Mutations in a minibinder against glycine cleavage system H protein

The target was the glycine cleavage system H protein from Fungi incertae sedis.

Target sequence: MTNLLCPPSTYPHHSVPLARRYTKEHEWVSVDGAVGTVGISDYAQQALGDVVFVELPEVGKEVEKGSQVAAVESVKAASDIYAPVTGKVVEANEELAKNPTWINESPYEKGWICKIQLSNPAEFETLLNEESYKVHVEESAH

Starting binder sequence: SREEAQRALEALNEERKELLLMFMDALEQAMANRGDEVRSGAYDRRATVLRAMIIATRRRMREIERAQ

Co-folded model of the target and the binder:
Amino acid sequence: MTNLLCPPSTYPHHSVPLARRYTKEHEWVSVDGAVGTVGISDYAQQALGDVVFVELPEVGKEVEKGSQVAAVESVKAASDIYAPVTGKVVEANEELAKNPTWINESPYEKGWICKIQLSNPAEFETLLNEESYKVHVEESAH
Amino acid sequence: SREEAQRALEALNEERKELLLMFMDALEQAMANRGDEVRSGAYDRRATVLRAMIIATRRRMREIERAQ
């Protein structure tokens, strides 16, 4: 019966997802500990159209930031996916072999492409945050 | 030259699109024939070959891009 004297149940700590950072080439990465999950943005999947298949990296592959790590194929277009961070591929989303359109339907959740164990965590801080990425997309329209 | 590379990339991209459409058809035919293991299997093998050809085409495109 003292509810009016307590703070409301709207404490902020439950609602903050892991932040994504972006490349200018429309890849995103979200870091949890030493591992970054990588995919393509909603903007990128819209530009591609319906994905037909994904060329996934092999687990264990060493990649440098900006090197090709995967490819996404649609009838409209093909897109090489460049590693947003340097490291070692520790997981690939094998479900995309049977469900390539998850990249279209759920680019930030089910449509992740691979996970990279970061060897240079400082690189994440050089990437575009959400706000800077929105500006980048808007400027690319001109 | 830069102009020759661009023409080659455009030609390879058209080949990629054609192969991708053939790949999609092979997958559709495999599904349409799922009750006929021999026929469905033939379409699955065709799709596997077509996927390899698409990947090879993209590799060639990357080689041309890298040479620029």

All structures were computed, and every effect came from comparing predicted interfaces rather than from measurement.

Step 1 combined R16I, L20T and R51W and gave a large predicted loss. On the binder's first helix, Arg16 had formed a salt bridge with target Glu73 and a hydrogen bond to the Ser74 backbone, while Leu20 lay against target Val52, Phe53, Ser74 and Val75. Arg51, on the second helix, had rested on target Phe53. Isoleucine cannot make arginine's polar bonds, though any of the mutations may have contributed.

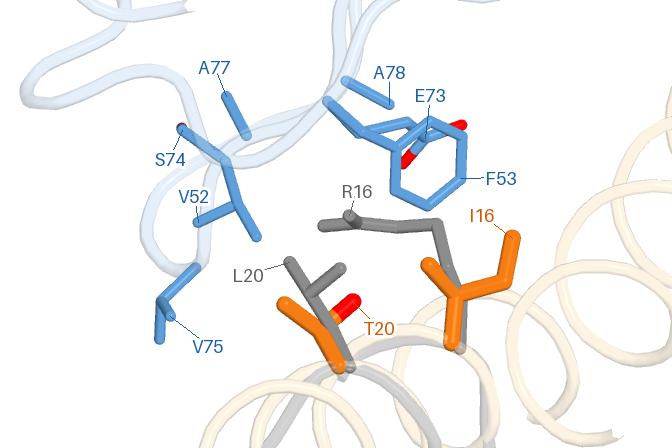
R16I and L20T overlaid on the parent pose near target Phe53, Glu73 and Val75, with old side chains gray, new ones orange and target residues blue. In every panel, a dashed line is a polar contact in that particular model; a bond that most other predictions lack is treated as absent in the text.

In step 2, R51F alone was predicted to destabilize the complex. An aromatic ring might seem a good partner for target Phe53, but the variant could not be placed reliably, and the old contact does not explain why.

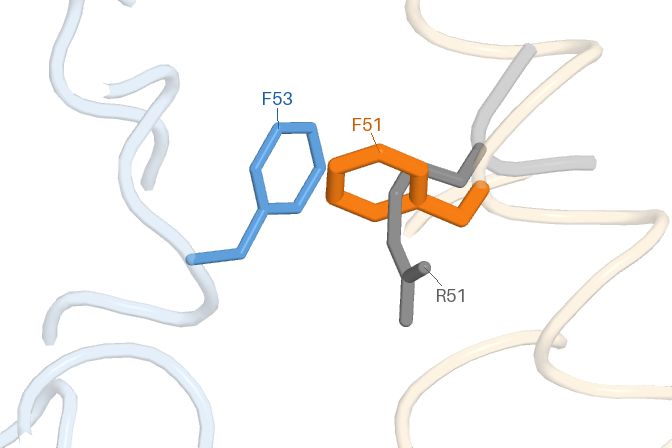
R51F beside target Phe53.

Step 3 introduced L21I, F23L and R58E, with a large predicted loss. Binder Leu21 had touched target Val75, and binder Phe23 had covered target Val52 and Phe53. Arg58, on the second helix, had paired with target Glu73 and Asp80. Placing a negative charge between those acids was a plausible cause, although it was not tested alone.

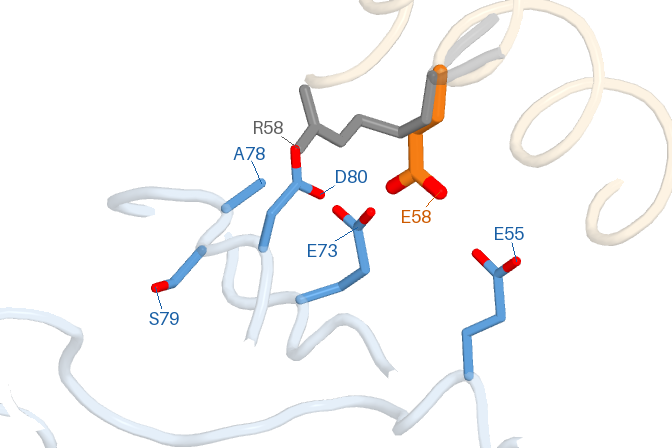
R58E overlaid on the parent pose near target Glu55, Glu73 and Asp80.

R16Y and F23S, in step 4, were predicted to destabilize the complex strongly. Tyrosine lacks the charge that had paired with target Glu73, and a small, polar serine offers little to the hydrophobic strand residues Val52 and Phe53 of the target.

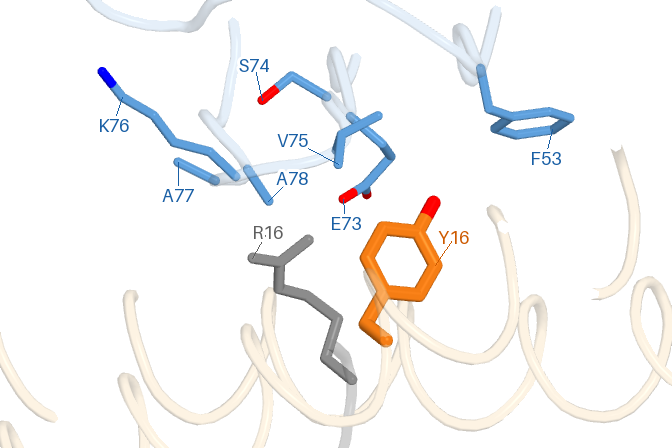
R16Y near target Glu73, Ser74 and Val75.

Step 5 paired L20H with I55N, and the predicted loss was large. Both mutations made a packing side chain more polar, one facing target Val52, Phe53 and Val75, the other lying along target Glu55. Burying polar groups without suitable partners may have been costly.

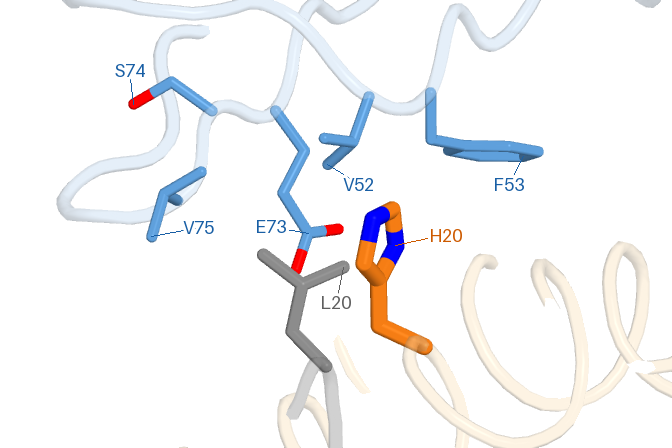
L20H near target Val52, Phe53 and Val75.

Step 6 made the single mutation R58K, which brought a large predicted loss. Positive charge alone was therefore not enough here. Arginine's longer reach and broad guanidinium group probably let it engage target Glu73 and Asp80 while lying on Ala78, in a way lysine could not.

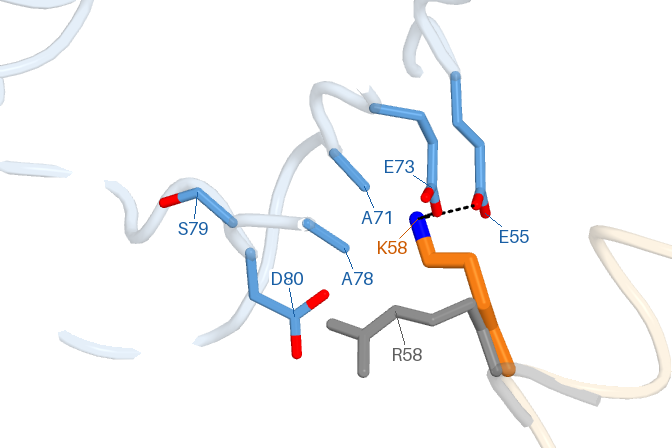
R58K near target Glu73, Ala78 and Asp80.

With R16T and L20F, step 7 was predicted to destabilize the complex greatly. Threonine is short and cannot form the salt bridge to target Glu73. Phenylalanine kept binder position 20 hydrophobic, but its rigid ring may have fitted poorly between target Val52 and Val75.

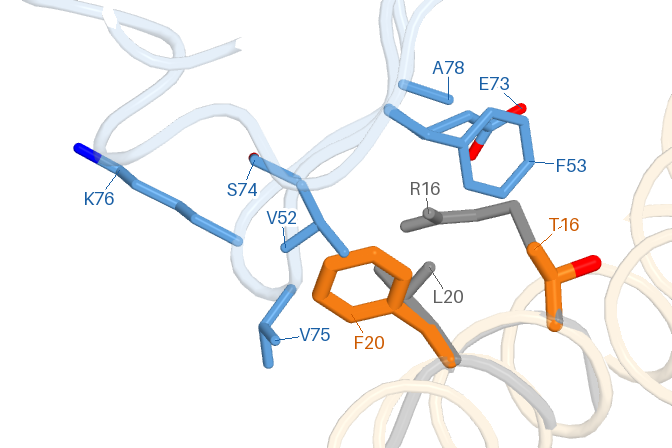
L20F and R16T overlaid on the parent pose near target Val52, Glu73 and Val75.

Step 8 combined L20A and R62K for a predicted gain. Binder Ala20 kept only the contact with target Val75. Near the end of the second helix, Lys62 retained arginine's salt bridge to target Asp80, lost the one to Glu55, and hydrogen-bonded to Gln68 where arginine had simply packed. Binder Arg16 gained a hydrogen bond to the target's Val75 backbone and a contact with Ala77, and binder Ile54 reached target Glu73. Binder Met24 left target Val75, and binder Glu65 no longer sat near the like charge of target Asp80. A small resettling of the interface may explain the gain, which could not be assigned to either mutation. This variant became the parent sequence.

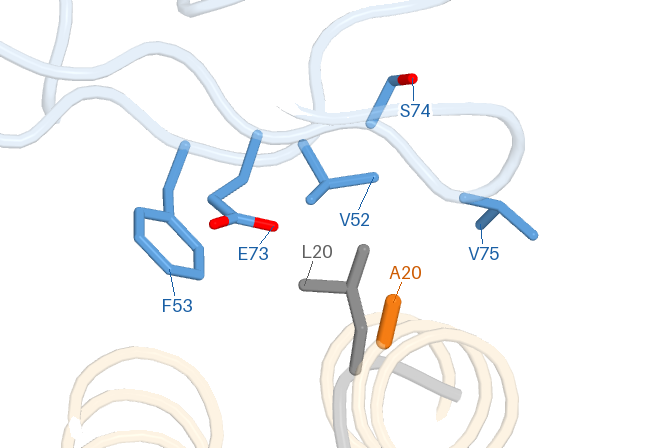
L20A near target Val52, Phe53 and Val75.

In step 9, R51G produced a large predicted loss. In the parent sequence, Arg51 lay on target Phe53 and hydrogen-bonded to the Val54 backbone. Glycine has no side chain for either role and tends to loosen helices, which this background apparently could not absorb.

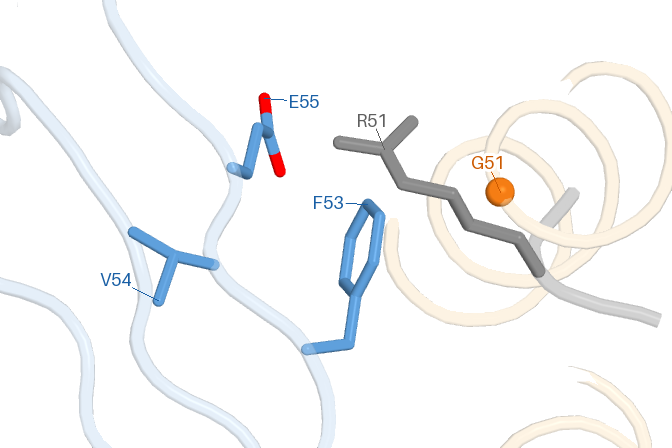
R51G near target Phe53, Val54 and Glu55.

F23K, in step 10, was predicted to destabilize the complex severely. It replaced the ring covering target Val52 and Phe53 with a flexible, charged side chain. As a lone mutation, it suggested that this patch needs a hydrophobic partner at binder position 23.

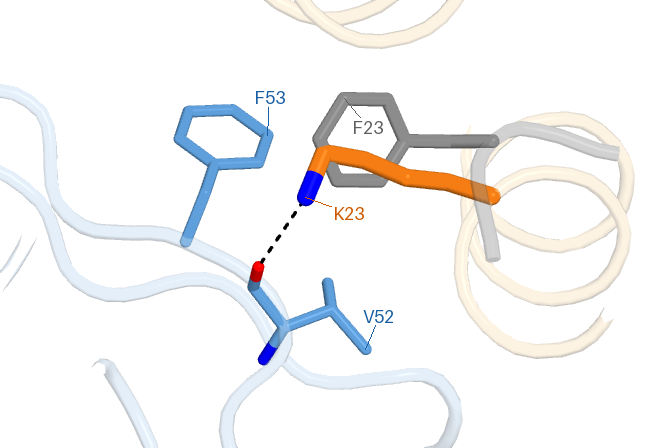
F23K beside target Val52 and Phe53.

Step 11 tested I55Y with K62H and showed a large predicted loss. Tyrosine may have been too bulky where binder Ile55 had fitted against target Phe53 and Glu55. Histidine, shorter than lysine and mostly neutral, was unlikely to preserve the salt bridge to target Asp80.

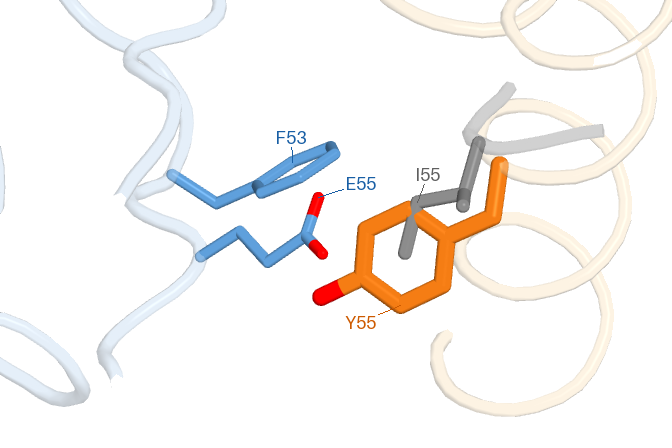
I55Y beside target Phe53 and Glu55.

For R16L and R58V in step 12, the predicted loss was again large. Both binder arginines had formed salt bridges to target Glu73, and Arg58 also to target Asp80. Hydrocarbon side chains presumably left these acids short of partners, and leucine could not bond to the target backbone at Ser74 and Val75.

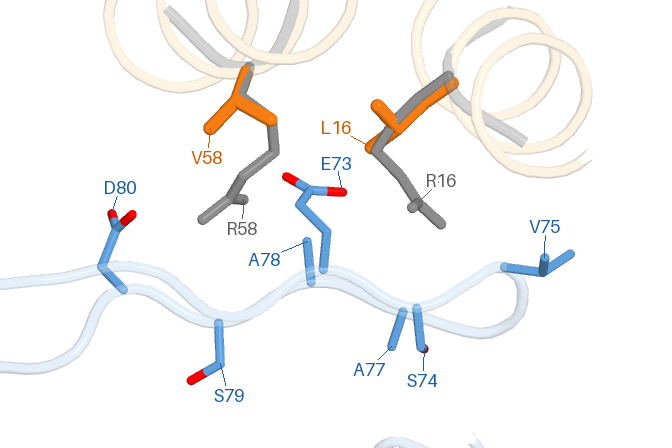
R16L and R58V overlaid on the parent pose near target Glu73, Ala78 and Asp80.

Step 13, R16Y with R51I, was predicted to destabilize the complex strongly. It removed the binder side chains that had bonded to the target's Ser74 and Val75 loop and to its backbone at Val54, along with a salt bridge to Glu73. No dependable arrangement emerged to show what the replacements did.

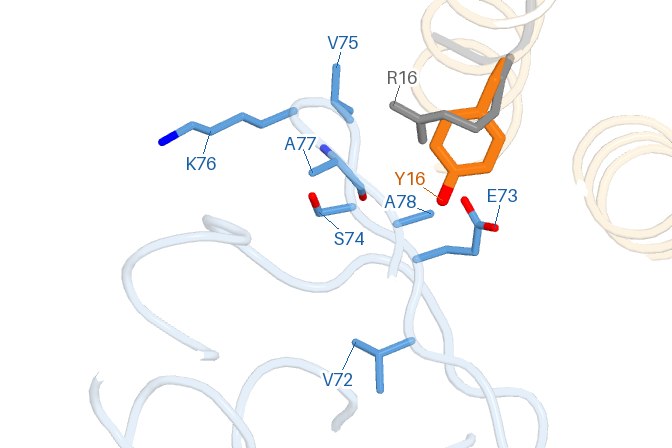
R16Y overlaid on the parent pose near target Glu73, Ser74 and Val75.

In step 14, M24L was predicted to stabilize the complex. On the first helix, leucine rested against target Val52 just as methionine had, so the contacts did not explain the gain. A less flexible hydrophobic side chain may have been easier to hold in place. The mutation was carried into the parent sequence.

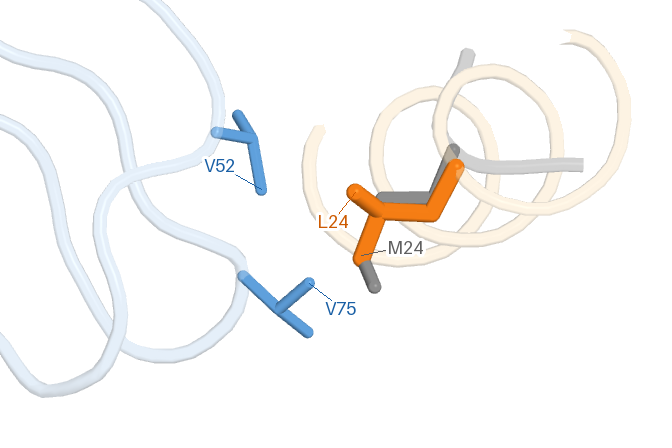
M24L near target Val52 and Val75.

Step 15 brought together R16V, K17V and K62H, at a large predicted loss. Binder Lys17 had only grazed target Val75 and Lys76. The likelier costs were the bonds from binder Arg16 to target Glu73 and the adjoining loop, and from binder Lys62 to target Gln68 and Asp80. Adjacent valines may also have weakened the helix.

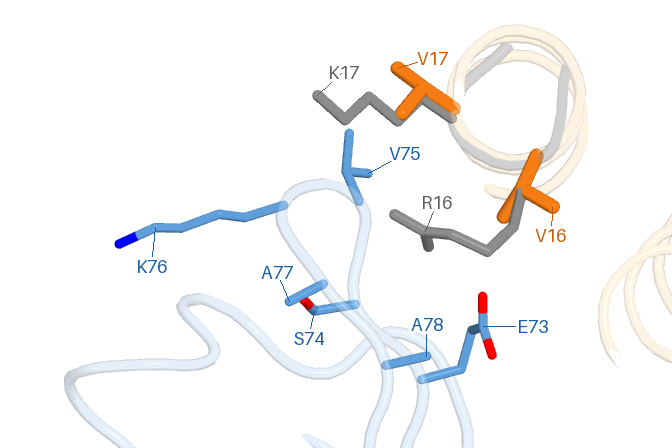
R16V and K17V overlaid on the parent pose near target Glu73, Val75 and Lys76.

Step 16 combined L24R and R51G and gave a large predicted loss. Binder Leu24 had leaned on target Val52, and binder Arg51 on target Phe53, so both mutations probably thinned the packing over that strand. R51G had already been damaging alone, which left the share of L24R unclear.

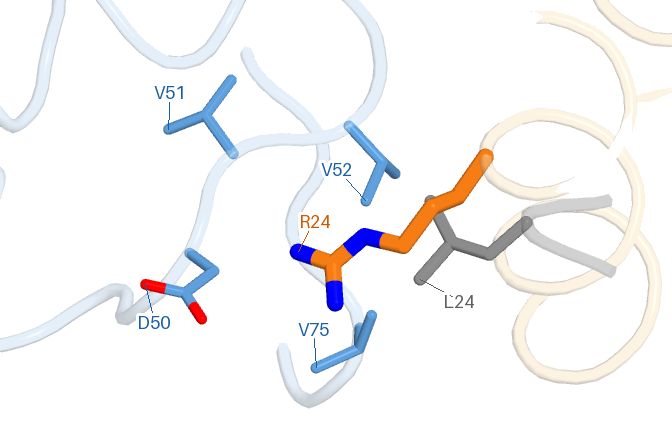
L24R near target Asp50, Val52 and Val75.

Step 17 combined A20L, L24R and R51G and gave a large predicted gain. Binder Leu20 reached target Val52 and Glu73 as well as Val75, while Arg24 and Gly51 made only glancing contact with target Val52 and Phe53, respectively. Binder Lys17 settled onto target Val75 and binder Leu27 onto target Lys98 and Pro100, while binder Arg16 left target Ala77. Only A20L separated this variant from that of step 16, so leucine made the difference in this background. Since Ala20 had been part of an earlier gain, the effect seemed to depend on context, perhaps because the changes at 24 and 51 let the helices sit differently around leucine. All three mutations were kept.

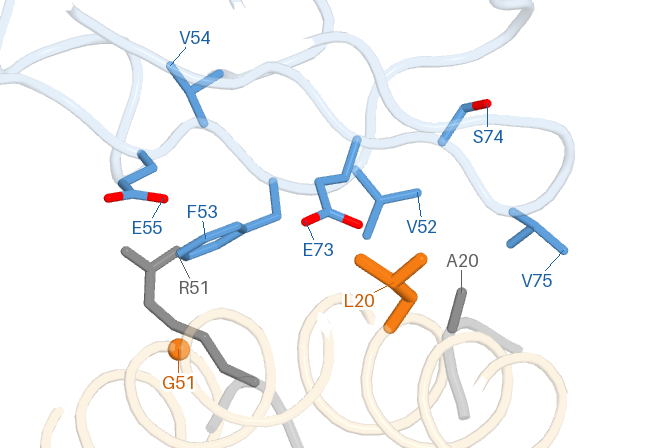
A20L and R51G near target Val52, Phe53, Glu73 and Val75.

The step 17 variant was the best overall, with a confidently modelled interface and a large predicted gain over the start. Its net mutations were M24R, R51G and R62K.

Final binder sequence: SREEAQRALEALNEERKELLLMFRDALEQAMANRGDEVRSGAYDRRATVLGAMIIATRRRMKEIERAQ

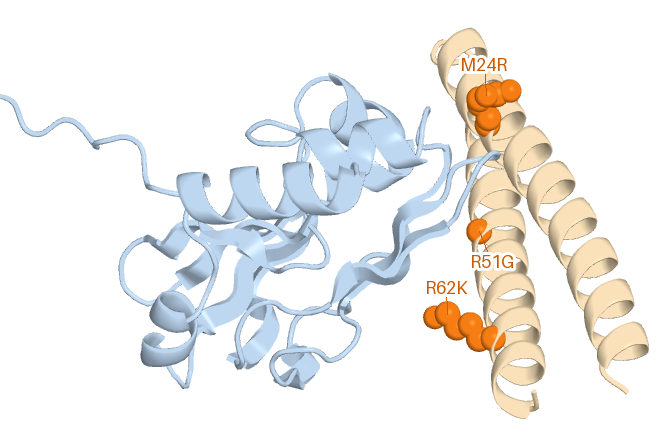
The whole final complex, with the target pale blue, the binder pale orange and side chains that differ from the start as orange spheres.

The predictions favored a binder that covered target Val52, Phe53 and Val75 with hydrophobic side chains, supplied here by Leu20, Leu21, Phe23, Ile54 and Ile55. Beside that patch they favored positive charges of suitable shape: arginine at binder position 16 for target Glu73 and the loop backbone, arginine rather than lysine at 58 for target Ala78 and Asp80, and lysine at 62 for target Gln68 and Asp80. The final interface also extended to a target helix, where binder Leu27 met Lys98 and Pro100 and binder Asp44 formed a salt bridge with Lys98.

The predictions disfavored lysine at binder position 23, phenylalanine at 51, and every variant lacking Arg16 or Arg58, although Arg16 was never mutated alone. Polar or aromatic residues at 20 and 55 and histidine at 62 also appeared only in losing combinations. Arg24 and Gly51 were favored only alongside Leu20, so those binder positions are best judged together.